Our target is a small bacterial protein containing a UPF0033 domain. Its sequence is: MSETNDQKNILPDAEIDLGEMGCGDLIIALMKALKLLKDGQVMKVRSLDSGAQADIPSWCRMRGHVFLAGPCGENNEYYYIKKGGCT

The binder is a nanobody, numbered sequentially rather than by an antibody scheme, and it starts as: ELQLVESGGGLVQAGGSLTVSCAASGRTFSDYAMAWSRQAPGKERELVAGIFINGRTRYADTVKGRFTISRDNAKNTLYLQMNSLKPEDTAMYYCAANALNLIPPGGPADYWGQGTQVTVSG

Here is the predicted structure of the unmutated complex.
Amino acid sequence: MSETNDQKNILPDAEIDLGEMGCGDLIIALMKALKLLKDGQVMKVRSLDSGAQADIPSWCRMRGHVFLAGPCGENNEYYYIKKGGCT
Amino acid sequence: ELQLVESGGGLVQAGGSLTVSCAASGRTFSDYAMAWSRQAPGKERELVAGIFINGRTRYADTVKGRFTISRDNAKNTLYLQMNSLKPEDTAMYYCAANALNLIPPGGPADYWGQGTQVTVSG
Repeated sequence: MSETNDQKNILPDAEIDLGEMGCGDLIIALMKALKLLKDGQVMKVRSLDSGAQADIPSWCRMRGHVFLAGPCGENNEYYYIKKGGCT
Repeated sequence: ELQLVESGGGLVQAGGSLTVSCAASGRTFSDYAMAWSRQAPGKERELVAGIFINGRTRYADTVKGRFTISRDNAKNTLYLQMNSLKPEDTAMYYCAANALNLIPPGGPADYWGQGTQVTVSG
């Protein structure tokens, strides 16, 4: 269930570490990374950018991807996205 | 262009160990996330292990605890130490690199090596 944010069963197919990358660069990197996935595959994203909490879910909604969870992890640094649709 | 050349594959008995290596040239190795993927005949390529630019690692569940990925940026070399090998580990092992600090799902990457065959008998 995508509405359950306990991270117990989110199995990522890929992981990207964006570090402190912010704003537009973060979004461009996500666009490039998701092109390498098939529809329905899950990306685990590490981001230390303070804006990622708002930017990642908003971007997913705008592009038709599914925001599964985040921030989570020991330092609230992980986000999970499921690739949706064709781009 | 980054060029990747794997070596060290071979035949090994079940329960044995093997180290495969990937030599990188043509560009700065330390700017890339690196991964090992494998493909058995008739199966899709799958991620085995990845290592980010900062050295954080990630492993497939099927190899966790048995395999160790490492990188030596001074030698431009990626390693995979494989212990407690099983017949199920038999596959062509590929080195892969990504400029986005990305460990992708076993298929696409910016650069791939030619592969080195690992065969586990038993």

The site is a target strand running from Ala14 through Glu15 and Ile16 to Asp17, beside a helix carrying Lys32, Ala33 and Leu36. The nanobody meets it mainly with its CDR2 and CDR3 loops. Every structure and binding outcome here is computed, not measured.

We begin with Asn54 to Lys in CDR2 and Leu102 to Asn in CDR3. For this variant, the predicted affinity declines. Position 54 has only glancing contacts to lose. Leu102 lies against the target's Ile16, Ala33, Leu36 and Met43, while asparagine keeps only Ile16. An amide may suit this greasy patch poorly, though we cannot separate the substitutions. The starting design remains the current lead.

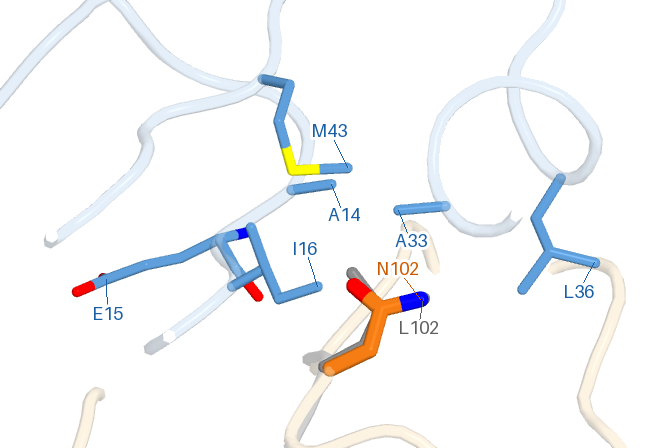
Leu102 to Asn, with the old side chain gray, the new one orange, and target residues including Ile16, Ala33, Leu36 and Met43 blue. The close-ups each come from a single predicted structure, whose polar contacts are dashed; the text follows the consensus of the predictions, so the two can differ.

Next come Asn101 to His and Ile103 to Val, both in CDR3. This mutant should bind far less avidly than the current lead. The original residues pair their backbones with the target's Asp17 and Glu15, respectively. The variant cannot be placed reliably, so disrupted pairing is only a guess.

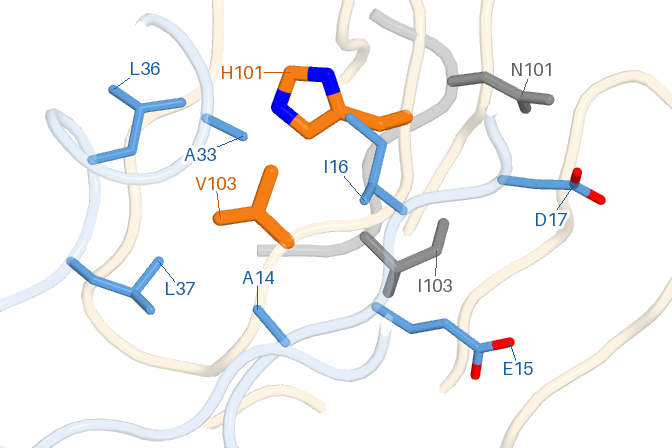
Asn101 to His and Ile103 to Val, laid onto the earlier pose beside target Glu15, Ile16 and Asp17.

Asn101 to Ser with Leu102 to Phe makes predicted binding weaker. Serine keeps the backbone pairing but loses asparagine's side-chain hydrogen bond to the backbone of target Asp17. Phenylalanine retains leucine's partners and adds target Ala14 and Glu15. Either the missing bond or the bulkier ring could be the cost.

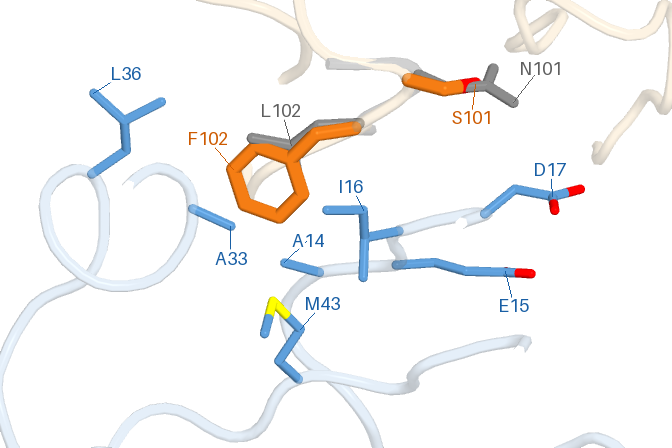
Asn101 to Ser and Leu102 to Phe, with target Ile16, Asp17, Ala33 and Leu36.

Now take Phe52 to Gly in CDR2 and Pro105 to Ile in CDR3. The computed affinity declines sharply. Phe52 covers the target strand from Glu15 to Asp17, and Pro105 touches target Asp13, Ala14, Leu37 and Gln41. Glycine has no side chain to replace that aromatic cover, a plausible cause, but there is no trustworthy structure to check.

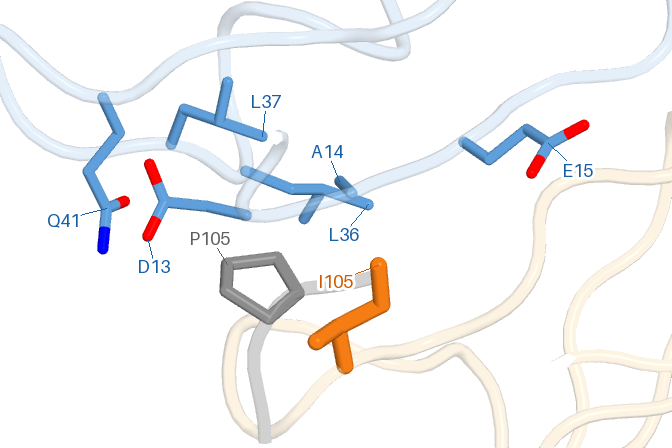
Pro105 to Ile, laid onto the earlier pose near target Asp13, Ala14, Leu37 and Gln41.

The mutant combining Leu102 to Arg and Ile103 to Leu should bind much less avidly than the current lead. Position 103 keeps its backbone bond, but arginine retains only target Leu36 from the hydrophobic patch, and the binder's Arg58 shifts its contacts. A long, charged side chain is probably hard to accommodate here, although Leu103 may contribute.

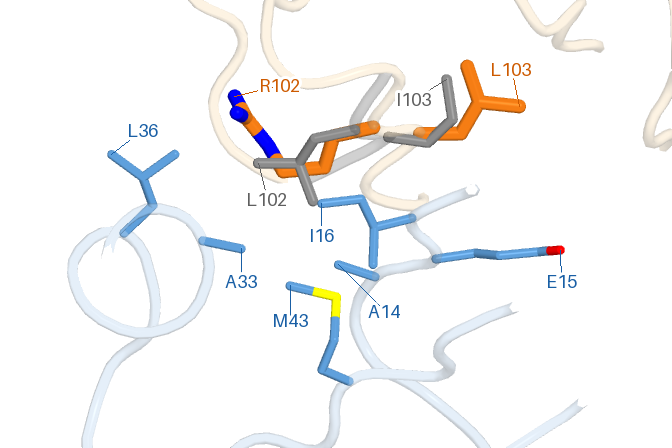
Leu102 to Arg and Ile103 to Leu, with target Glu15, Ile16, Leu36 and Met43.

Arg58 to His, alone in CDR2, makes modelled binding far weaker. Arginine forms a salt bridge with target Glu15, rests on Ala14 and hydrogen-bonds to the Pro12 backbone. Histidine merely grazes Glu15. Shorter and mostly neutral, it probably lacks both the reach and the charge.

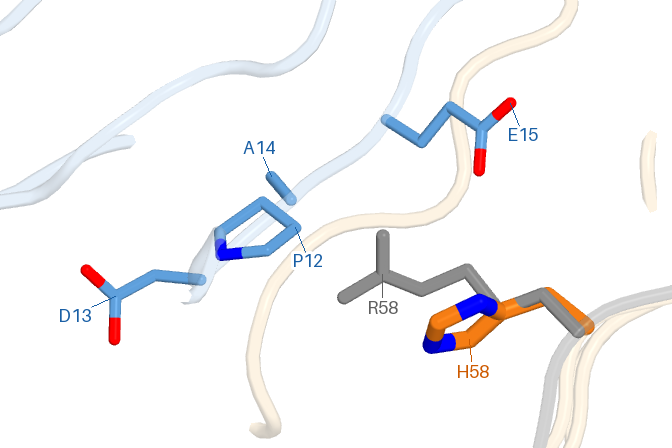
Arg58 to His, with target Pro12, Asp13, Ala14 and Glu15.

The next step pairs Pro105 to Ile with Gly106 to His, and the predicted affinity improves. Both new residues make backbone hydrogen bonds with target Asp13, and histidine adds a side-chain bond to it where glycine had no stable contact. Proline lacks a backbone NH, so replacing it may help extend the strand pairing, but the credit belongs to the pair. We carry both forward. This also points suspicion at Gly52 in the earlier step containing Ile105.

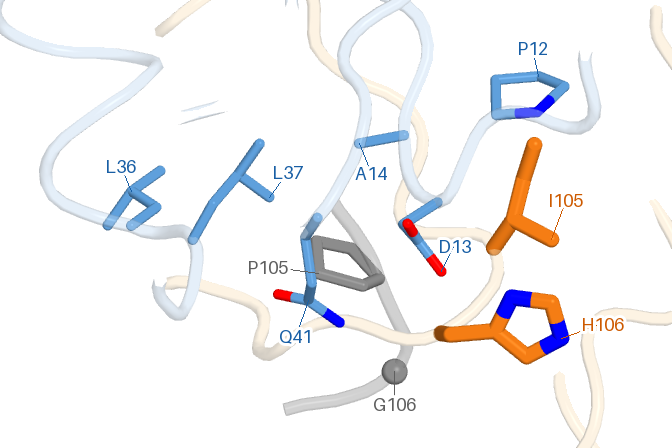
Pro105 to Ile and Gly106 to His, with target Pro12, Asp13, Ala14 and Gln41.

Next door, the Pro104 to Ile mutant should bind more avidly than the current lead. Proline only brushes target Asp13 and Ala14, and isoleucine does likewise while also skimming Leu37, so direct contacts explain little. The binder's His106 gains a backbone hydrogen bond to target Gln41, suggesting that the loop settles differently. Ile104 stays.

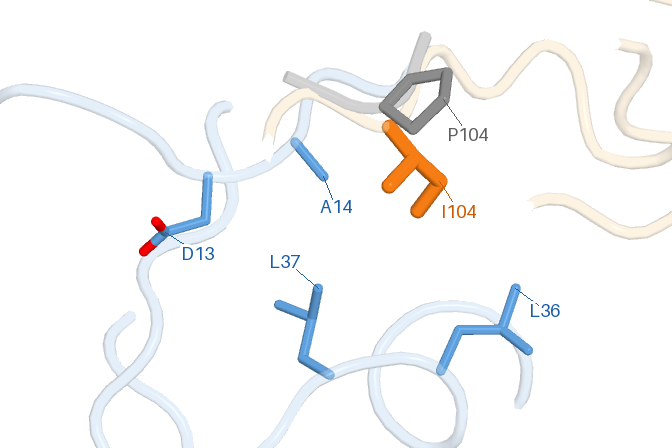
Pro104 to Ile, with target Asp13, Ala14, Leu36 and Leu37.

Phe52 to His with Ile105 to Tyr makes expected binding much weaker. Histidine loses phenylalanine's contact with target Ile16. Tyrosine gains a hydrogen bond to target Glu15, but the binder's His106 loses bonds to target Asp13 and Gln41. A more polar ring at 52, a disturbed CDR3, or both could be responsible.

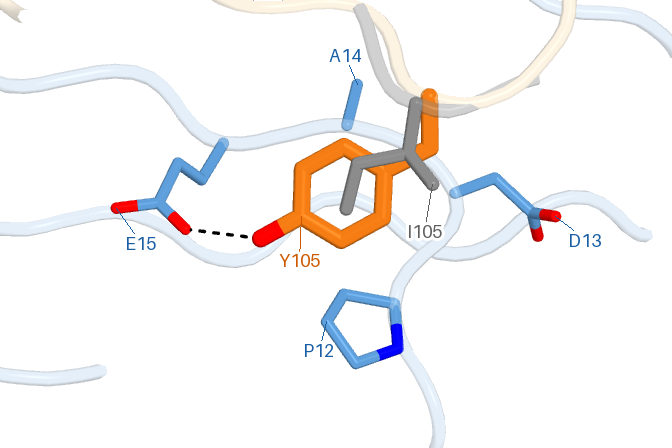
Ile105 to Tyr, with target Pro12, Asp13, Ala14 and Glu15.

For His106 to Lys with Asp110 to Met, both in CDR3, the predicted affinity holds steady. Lysine keeps the backbone pairing with target Asp13 but gives up histidine's other hydrogen bonds, and neither residue at 110 engages the target consistently. The histidine side chain therefore looks replaceable. The current lead stands.

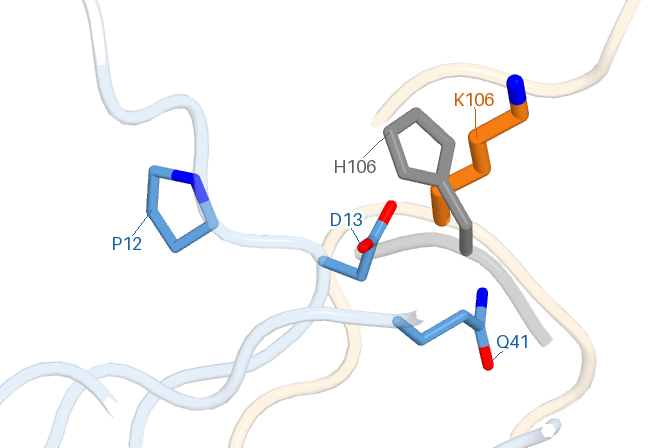
His106 to Lys, with target Pro12, Asp13 and Gln41.

Now consider Arg58 to Lys and Asn101 to Tyr. This mutant should bind far less avidly. Lysine preserves the salt bridge to target Glu15. Tyrosine keeps the backbone pairing and reaches target Met21, but loses the side-chain bond to the Asp17 backbone. Serine lost that bond too, which suggests it matters, though lysine may also be an imperfect stand-in for arginine.

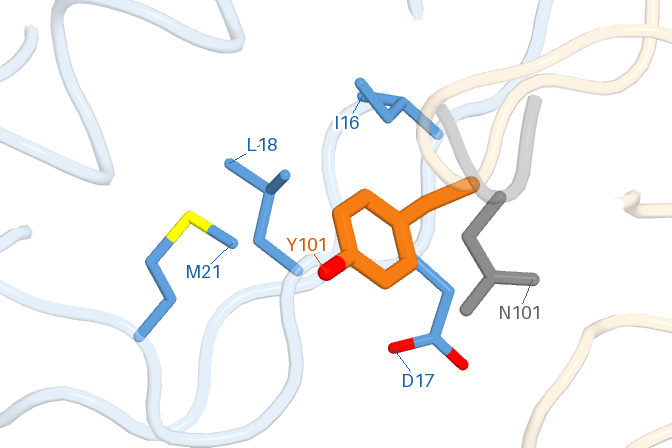
Asn101 to Tyr, with target Ile16, Asp17, Leu18 and Met21.

Asp110 to Ile leaves computed binding about the same. Isoleucine reaches target Leu36, where aspartate had no lasting contact, but the added hydrophobic touch brings no clear benefit. We keep Asp110.

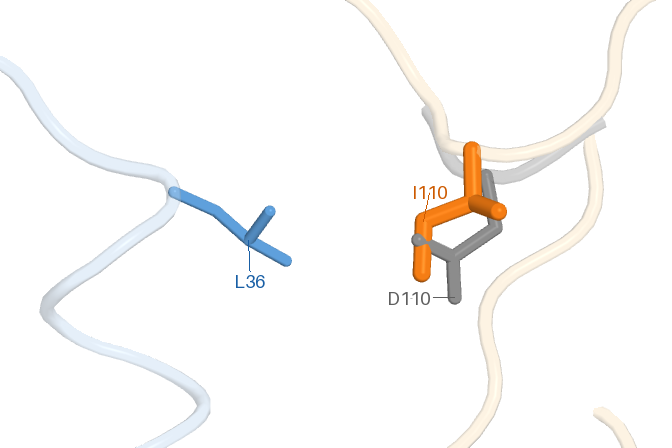
Asp110 to Ile, with target Leu36.

For the CDR3 pair Asn98 to Met and Ala109 to Tyr, the predicted affinity improves. Neither original residue holds a contact with the target. Now Met98 rests against target Leu36, and the binder's Ile104 settles onto target Ala14 and Leu36, although His106 loses its backbone pairing with target Asp13. Better burial of the helix's hydrophobic face may explain the gain. Tyr109 makes no consistent contact, but could help shape the loop. Both join the current lead.

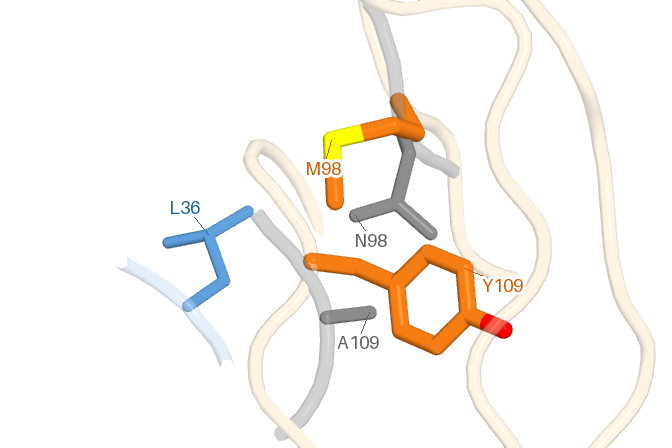
Asn98 to Met and Ala109 to Tyr, with target Leu36.

The Leu102 to Thr mutant should bind about as well as the current lead. Threonine keeps target Ile16 while letting go of Ala33 and Met43, and the binder's Leu100 now touches Ile16 too. So leucine's full reach seems dispensable, at least here, and lost packing alone is a doubtful explanation for the earlier asparagine variant. Leu102 remains.

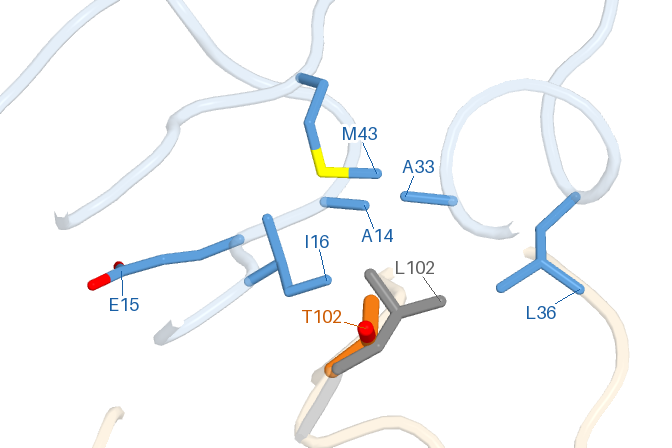
Leu102 to Thr, with target Ile16, Ala33, Leu36 and Met43.

Leu100 to Tyr with Ile103 to Thr, again in CDR3, makes predicted binding far weaker. Tyrosine keeps target Lys32 and trades Ala33 for Leu36, while threonine preserves the backbone bond to target Glu15. The binder's Arg58 loses a hydrogen bond to target Tyr78. These modest shifts do not readily explain so large a drop, though both substitutions add polarity.

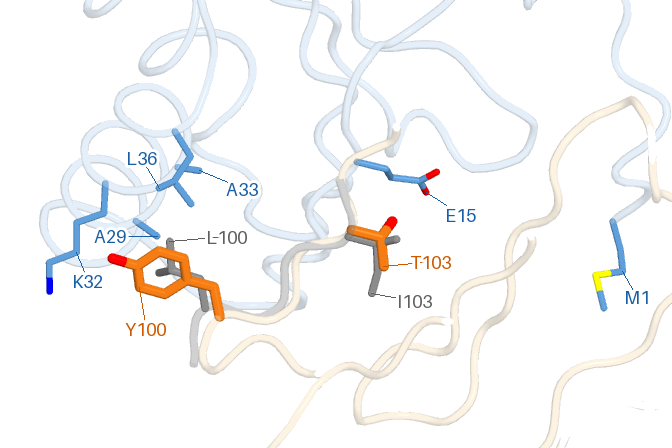
Leu100 to Tyr and Ile103 to Thr, with target Glu15, Lys32, Ala33 and Leu36.

For Arg56 to Thr in CDR2, the modelled affinity holds steady. Arginine forms salt bridges with target Glu15 and Asp17 and a hydrogen bond with Tyr78, all of which threonine loses. But arginine also sits close to the target's Arg46, so relief from repulsion may offset the loss. Arg56 is retained.

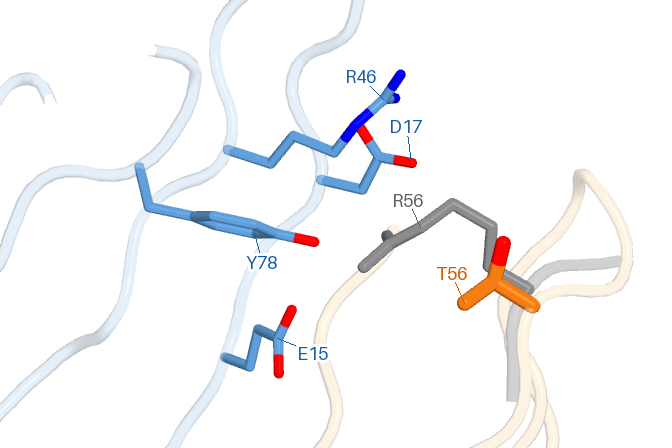
Arg56 to Thr, with target Glu15, Asp17, Arg46 and Tyr78.

The best design overall therefore carries Met98, Ile104, Ile105, His106 and Tyr109, all in CDR3. It is predicted to bind far better than the start, with a confidently modelled interface. Its sequence is: ELQLVESGGGLVQAGGSLTVSCAASGRTFSDYAMAWSRQAPGKERELVAGIFINGRTRYADTVKGRFTISRDNAKNTLYLQMNSLKPEDTAMYYCAAMALNLIIIHGPYDYWGQGTQVTVSG

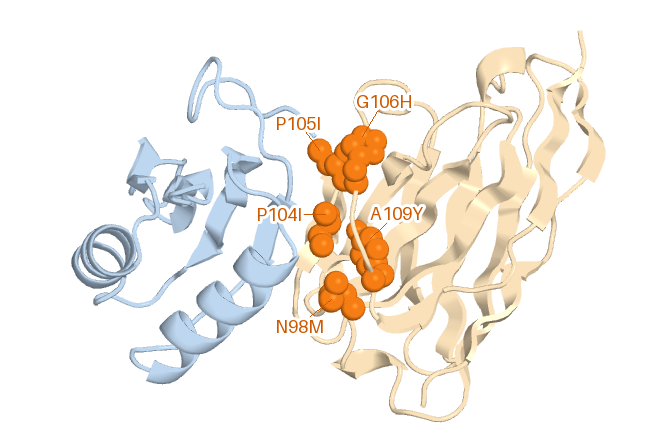
The final complex, with the target pale blue, the binder pale orange, and side chains that differ from the start as orange spheres.

So what does this target want? The predictions favor a CDR3 whose backbone, at 101, 103 and 105, pairs with target Asp17, Glu15 and Asp13. They favor isoleucine over proline at binder position 104, and at 105 when introduced with His106. They also favor hydrophobic cover for the target's helix, supplied by Met98, Leu100 and Ile104. In CDR2, the clearest preference is for a long, positive arginine at 58, facing target Glu15.

On the less direct evidence of paired substitutions, they favor keeping the binder's aromatic Phe52, hydrogen-bonding Asn101, and aliphatic Leu100 and Ile103. Position 102 accepts leucine or threonine, whereas variants with asparagine, phenylalanine or arginine there fare worse. Binder positions 56, 106 and 110 tolerate the alternatives tried on the improved designs. The predictions argue against stripping the ring from 52, shortening 58, or trading a well-placed hydrogen bond for extra bulk.